Scientist: What surface does the binder cover on our target, a Nudix hydrolase domain-containing protein from Bacillales?

The target is MTVNTAYFGAAGVCVNDEGKLLMVLQGTKEEHKKWSVPSGGKENGETFEECCIREFKEETGFDAKIIKRLFVKKEELEGIGRIEVHYFLVRIIGGTKTIQDPDELIYEIDWKDYEQLQTLDLSFPEDRSVLCEYINLYTTTRKKAVIHE

The starting minibinder is DKDLTEEERKRKKELAEALKKLLQEIYEKARKSGGGGARGRIKASPEDKAKVAELQVAIFRIQKSPYLYMFFRWLYKRLKMNFKEFLREAYKQ

A model of the two together, with the target as the first chain:
Amino acid sequence: MTVNTAYFGAAGVCVNDEGKLLMVLQGTKEEHKKWSVPSGGKENGETFEECCIREFKEETGFDAKIIKRLFVKKEELEGIGRIEVHYFLVRIIGGTKTIQDPDELIYEIDWKDYEQLQTLDLSFPEDRSVLCEYINLYTTTRKKAVIHE
Amino acid sequence: DKDLTEEERKRKKELAEALKKLLQEIYEKARKSGGGGARGRIKASPEDKAKVAELQVAIFRIQKSPYLYMFFRWLYKRLKMNFKEFLREAYKQ
């Protein structure tokens, strides 16, 4: 019998009115720290959306509303298990920027623009292209909506 | 990511297989006792937890990976283990 050892997680993609992506800087004191969007593992009894909202609050202090799912990332951990992470577009609806990480792994919460994202040292480098595309898509859609109003 | 030597790759694979087997044993014991399931927590003996921690530290010391980090952090929550202690041991000189 094969045990299904799988990590299920969620990540929140939030772009503000200035076209900047909310990111967290994490790592240990001993290693070079890297940037990612807020994310974490699903608990039993929660949906992926609920996981996203909970982790977003825990890591940034902000209250998030799910807008839609953007994509799902899957990876194999050779010999150990697999991961499945759902990325959601979210909007901030409350809360205040606060580092609430009891493991002391989050050092900074910051808004990164498109140009910064091109060169940031990312925890997950494969996310760069899709996050850049989304910043551009969101910014373009926002500008079109303003023009038509 | 740094390239691993052939010996390091072999050792990591051996450790990963050992961890997988140990987790399968833990899940099966929990399933038989009715303790594994819908709530997402997995009961494990202190002895099994110590073995899980030892294997995870050994794997992580060979090659650090953000996917392993996420997976191990999640697993520690489910087994009710202290992830801060894992980090301390994994980065100990």

Colleague: It covers hydrophobic side chains on the target's strands and loops, including Tyr7, Leu77, Ile80, Leu105 and Phe124, with acidic residues nearby. The binder's third helix makes most of the contacts, flanked by its first and fourth. All structures and binding changes here are computed, not measured.

Scientist: Should Trp74→Val/Tyr91→Arg be avoided in the binder?

Colleague: Yes, predicted binding drops. In helix 3, tryptophan touches the target's Ala6 and Tyr7, while the smaller valine reaches only Tyr7. In helix 4, arginine stays against the target's Glu31 but loses tyrosine's hydrogen bond. Either loss could be responsible.

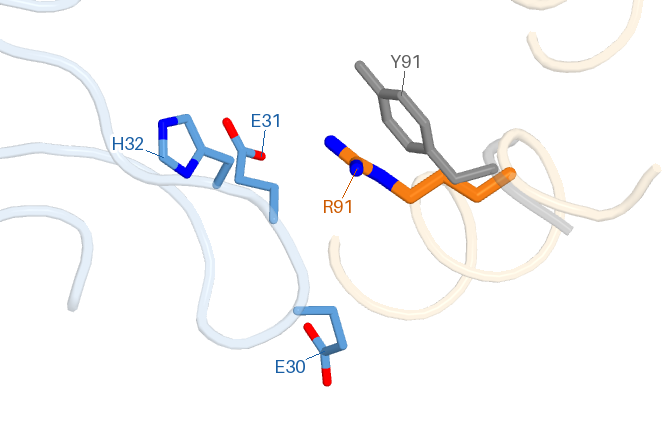
Tyr91→Arg near the target's Glu30, Glu31 and His32, with the old binder overlaid on the new pose (old side chain gray, new orange, target residues blue). In every panel, a dashed line is a polar contact in that particular model; the discussion ignores those that don't recur across predictions.

Scientist: Does Tyr67→His/Lys77→Tyr raise, lower or preserve binding?

Colleague: It lowers predicted binding sharply, leaving no reliable pose. Both sit in helix 3. Lys77 only grazes the target's Glu55, but Tyr67 lies against the target's Lys73, Glu75, Ile83 and Phe124 and hydrogen-bonds to Glu126. Histidine may be too short for that job, though the mutations can't be separated.

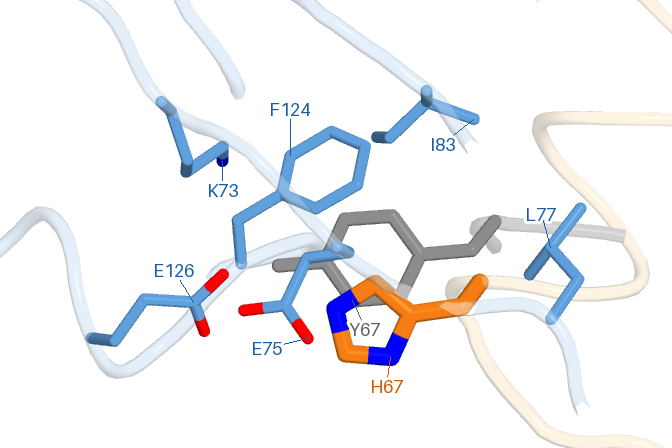
Tyr67→His, overlaid on the earlier pose, among the target's Lys73, Glu75, Ile83, Phe124 and Glu126.

Scientist: Does Ala16→Ser/Tyr69→Arg weaken binding?

Colleague: No, it strengthens predicted binding greatly, and this candidate becomes the current lead. In helix 1, serine keeps alanine's contacts with the target's Gly79 and Ile80. In helix 3, arginine trades tyrosine's contact with the target's Leu105 for a salt bridge to Glu31. That pairing plausibly helps, but the binder's Leu68, Phe72 and Leu87 also gain contacts.

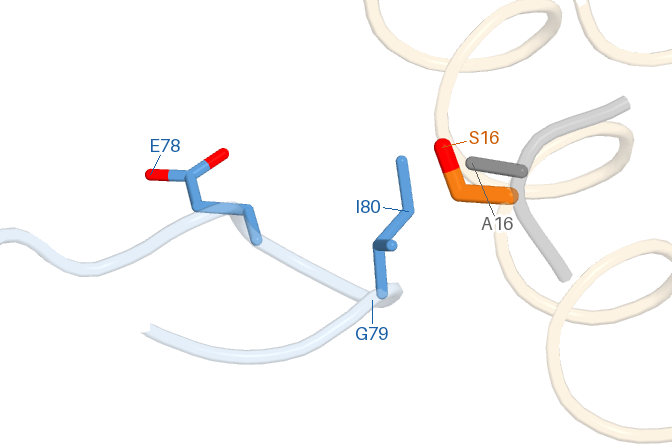
Ala16→Ser beside the target's Glu78, Gly79 and Ile80.

Scientist: I need something at least as good as the current lead. Does Arg39→Leu/Arg69→Ser clear that bar?

Colleague: No, it's predicted to fall far short. The binder's loop residue 39 gives up the target's Asn44 and merely brushes Thr5. Serine at 69, short and uncharged, loses the Glu31 salt bridge and has no stable partner, which may explain much of the drop.

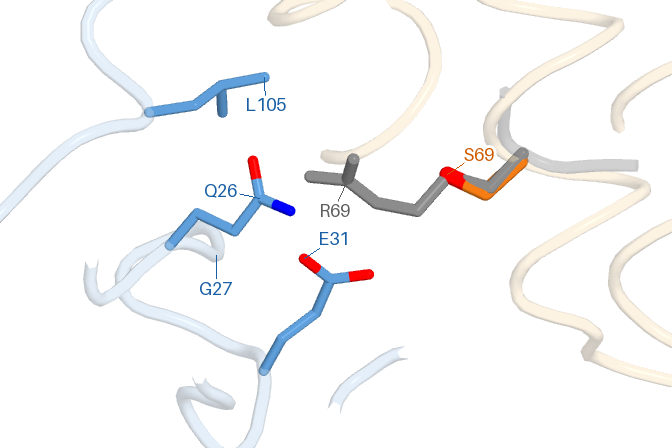
Arg69→Ser with the target's Gln26, Gly27, Glu31 and Leu105.

Scientist: Before I order Lys13→Leu/Glu17→Ile, does it hurt binding?

Colleague: No, it's predicted to help, so we carry both helix 1 mutations forward. Leucine rests against the target's Glu78, where lysine had no lasting contact, and the binder's Lys20 now meets the target's Ile80. Residue 17 only skims the target's Gly79 either way. Closer packing on this loop may account for the gain.

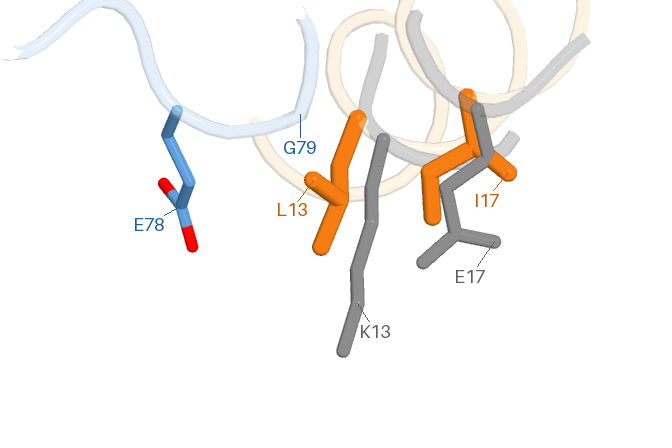
Lys13→Leu/Glu17→Ile beside the target's Glu78 and Gly79.

Scientist: Should I avoid Ile42→Ser/Arg69→Thr?

Colleague: Yes, modelled binding drops steeply. Loop residue 42 has no regular target contact in either form. Threonine at 69 loses the Glu31 salt bridge, and the binder's Leu68 and Arg88 lose contacts too. Arg69 again looks important, although serine at 42 could disturb the binder itself.

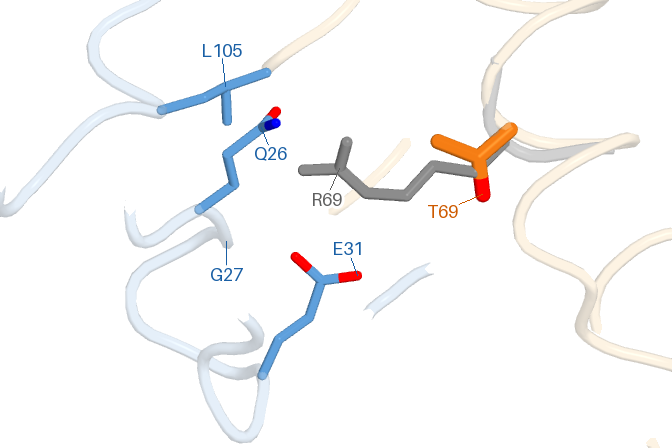
Arg69→Thr with the target's Gln26, Gly27, Glu31 and Leu105.

Scientist: Would Met70→Trp raise, lower or preserve binding?

Colleague: It preserves predicted binding, and we keep methionine. From helix 3, tryptophan retains the target's Ile83 and Phe124, leaves Tyr7, and adds Gly9, Gly40, Gly41 and Val85. Salt bridges form elsewhere, but the binder's Tyr67, Phe71 and Phe72 lose contacts. The site seems to accept extra bulk, with gains and losses cancelling.

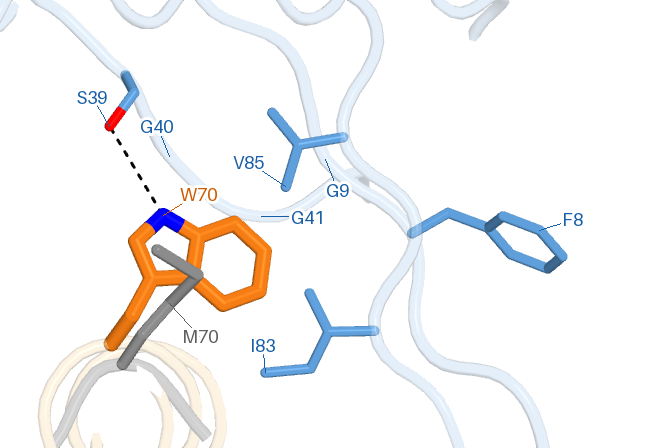
Met70→Trp among the target's Gly9, Gly40, Gly41, Ile83 and Val85.

Scientist: Does Gly40→Val/Arg88→Lys weaken binding?

Colleague: No, computed binding looks unaffected, so the current lead stands. The binder's loop residue 40 loses only a glancing touch on the target's Asn44. In helix 4, lysine keeps arginine's charge and its contact with the target's Glu30.

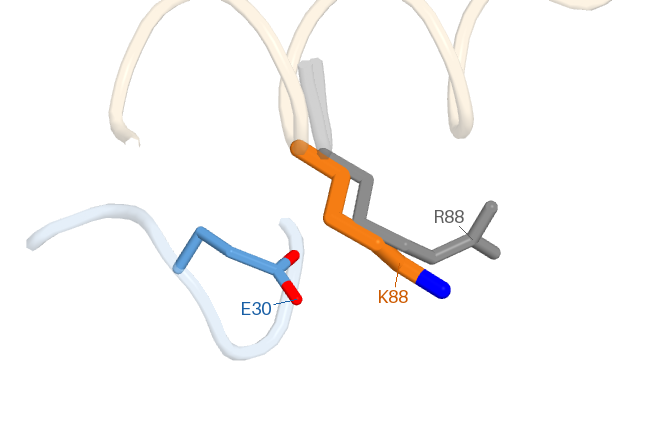
Arg88→Lys beside the target's Glu30.

Scientist: Is Phe83→Lys/Leu87→Glu at least as good as the current lead?

Colleague: No, it's predicted to be far weaker. Both sit in helix 4. Lysine still touches the target's Leu105, but puts a charge where an aromatic ring lay. Glutamate loses leucine's packing on the target's Thr28 and Glu31, and barely reaches Lys29. The binder shifts, and its Arg73 loses a salt bridge to the target's Asp103. This face probably needs hydrophobic side chains.

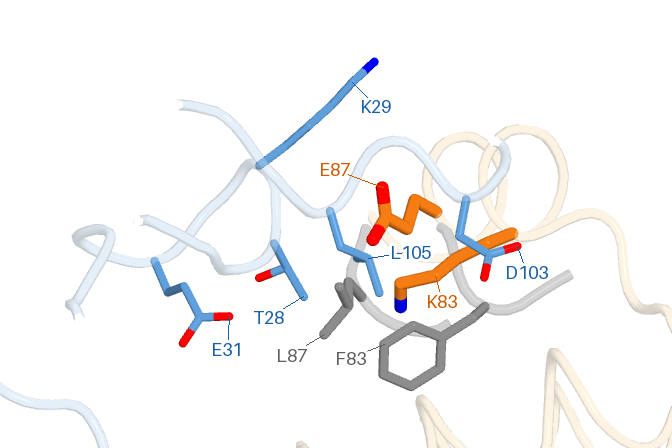
Phe83→Lys/Leu87→Glu near the target's Thr28, Lys29, Glu31, Asp103 and Leu105.

Scientist: Before Gln56→Ser goes on the order sheet, does it hurt binding?

Colleague: No, it improves predicted binding and gives us a new lead. Neither side chain at this helix 2 position holds a target contact, so the effect is presumably indirect. The binder's Met70 gains the target's Val85, and its Arg73 gains a hydrogen bond to Gln26 and a salt bridge to Glu59, while the binder's Phe71 and Phe72 lose some packing.

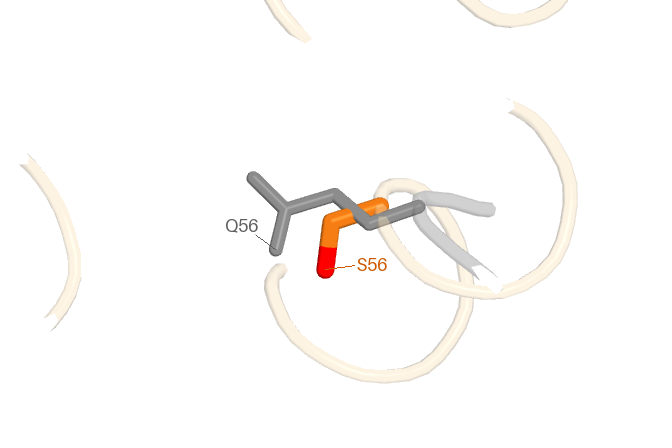
Gln56→Ser, with no target residue close enough to be drawn.

Scientist: Should Arg73→Tyr/Trp74→Gln be avoided?

Colleague: Not necessarily; it's neutral in the predictions, and we leave the lead unchanged. In helix 3, tyrosine gives up the target's Gln26 and Glu59 but hydrogen-bonds to Asp103 and keeps Leu105. Glutamine reproduces tryptophan's contacts with the target's Tyr7 and Gly41 and its hydrogen bond to the Lys42 backbone, which may be why the ring can go.

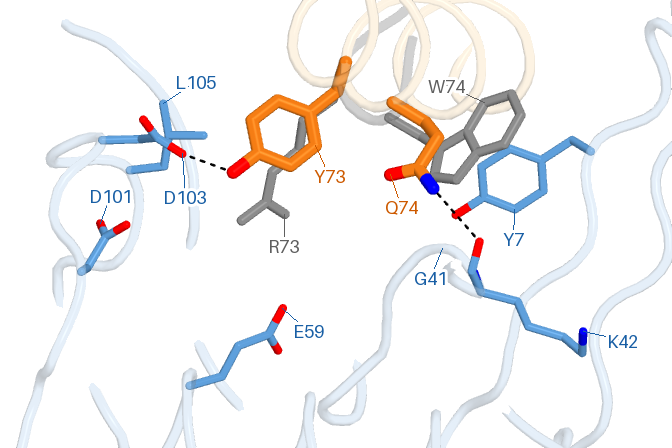
Arg73→Tyr/Trp74→Gln near the target's Tyr7, Gly41, Lys42, Glu59, Asp103 and Leu105.

Scientist: Which way does Leu68→Val/Phe83→Tyr move binding?

Colleague: It lowers predicted binding. In helix 3, the shorter valine hardly reaches the target's Leu77, which leucine rests against. Tyrosine at 83 keeps the target's Leu105. Lost reach is the visible difference, though the added hydroxyl could also cost something.

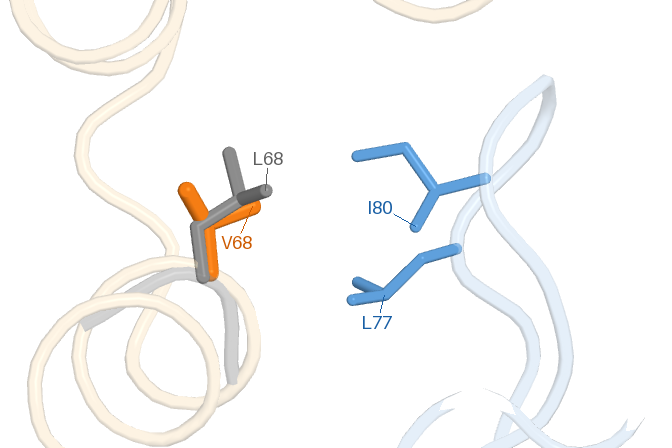
Leu68→Val beside the target's Leu77 and Ile80.

Scientist: Does Ser16→Ala/Ile17→Arg weaken binding?

Colleague: Yes, in the model it does. Arginine turns a faint touch on the target's Gly79 into a salt bridge with Glu78, but residue 16 loses Gly79 and Ile80. Alanine made those contacts in the starting design, so perhaps the pair changes how helix 1 sits. A new salt bridge doesn't guarantee a gain.

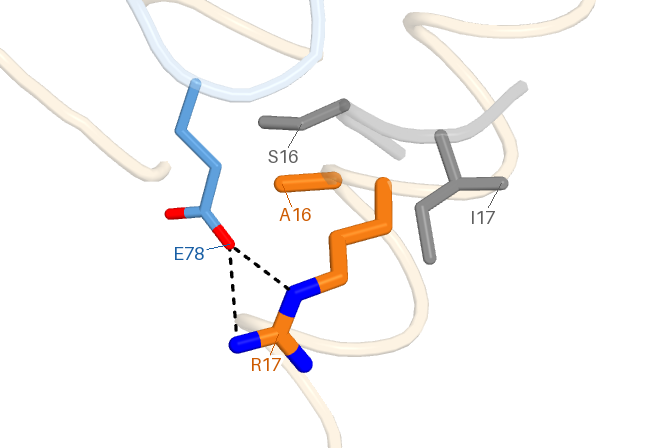
Ser16→Ala/Ile17→Arg near the target's Glu78, with the old binder overlaid on the new pose.

Scientist: Does Lys20→Arg/Arg88→Glu measure up to the current lead?

Colleague: Yes, it's predicted to match it, without replacing it. Arginine at 20 keeps the target's Ile80 and adds packing and a backbone hydrogen bond at Gly79. Glutamate at 88 still touches the target's Glu30, but brings like charges together. The effects may offset each other, or both may be small.

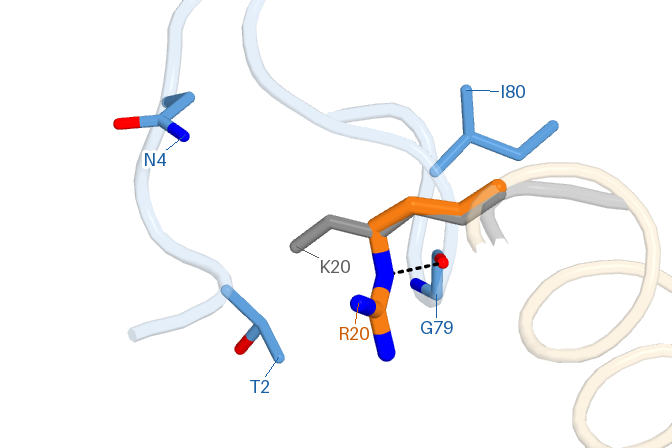
Lys20→Arg near the target's Thr2, Asn4, Gly79 and Ile80.

Scientist: If I order Gln24→Gly/Arg88→Tyr, does binding suffer?

Colleague: Yes, it's expected to. Gln24 has no persistent target contact in the current lead, and glycine just grazes the target's Val3. Tyrosine at 88 keeps the target's Glu30, while the binder's Phe71 loses the target's Ala6. These contacts explain little; glycine may destabilize helix 1.

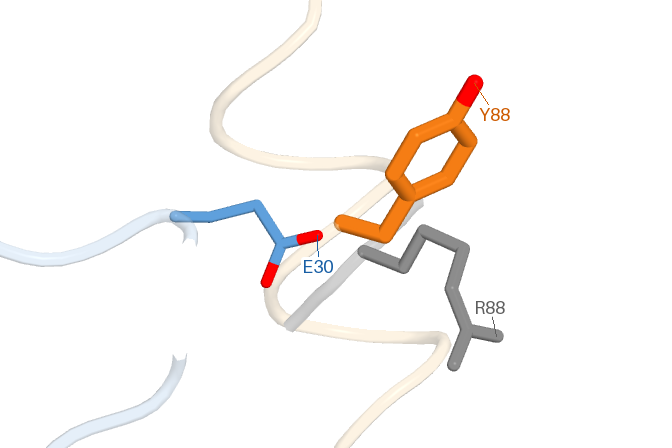
Arg88→Tyr beside the target's Glu30.

Scientist: Which design comes out best overall?

Colleague: The one carrying Lys13→Leu/Ala16→Ser/Glu17→Ile/Gln56→Ser/Tyr69→Arg. Its predicted binding is far better than the starting design's, with a confidently modelled interface.

Its sequence is DKDLTEEERKRKLELSIALKKLLQEIYEKARKSGGGGARGRIKASPEDKAKVAELSVAIFRIQKSPYLRMFFRWLYKRLKMNFKEFLREAYKQ

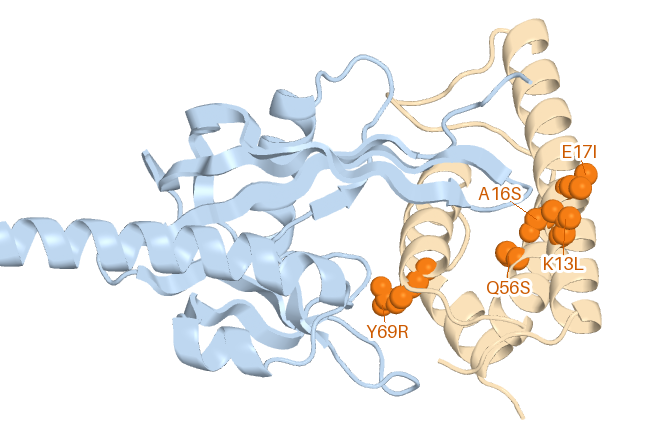
The whole final complex, with the target pale blue, the binder pale orange and side chains that differ from the start as orange spheres.

Scientist: So what does this target want from a binder?

Colleague: The predictions favor a helix 3 that combines hydrophobic packing with long polar side chains. That means tyrosine at 67 reaching the target's Glu126, leucine at 68 and phenylalanine at 71 against its Leu77, methionine or tryptophan at 70, and arginine at 69 paired with its Glu31. At 73 and 74, arginine with tryptophan or tyrosine with glutamine can both supply packing and hydrogen bonds.

On the flanks, they favor Leu13, Ser16 and Ile17 along the target's Glu78 to Ile80 loop, and hydrophobic Phe83 and Leu87 in helix 4. Serine at 56 helps from outside the interface, while 88 appears tolerant of either charge.

They disfavor shortening residues 67, 68 or 69, putting charges at 83 and 87, valine at 74 and glycine at 24. Each of those warnings comes from paired mutations, so the blame on any single residue remains an inference.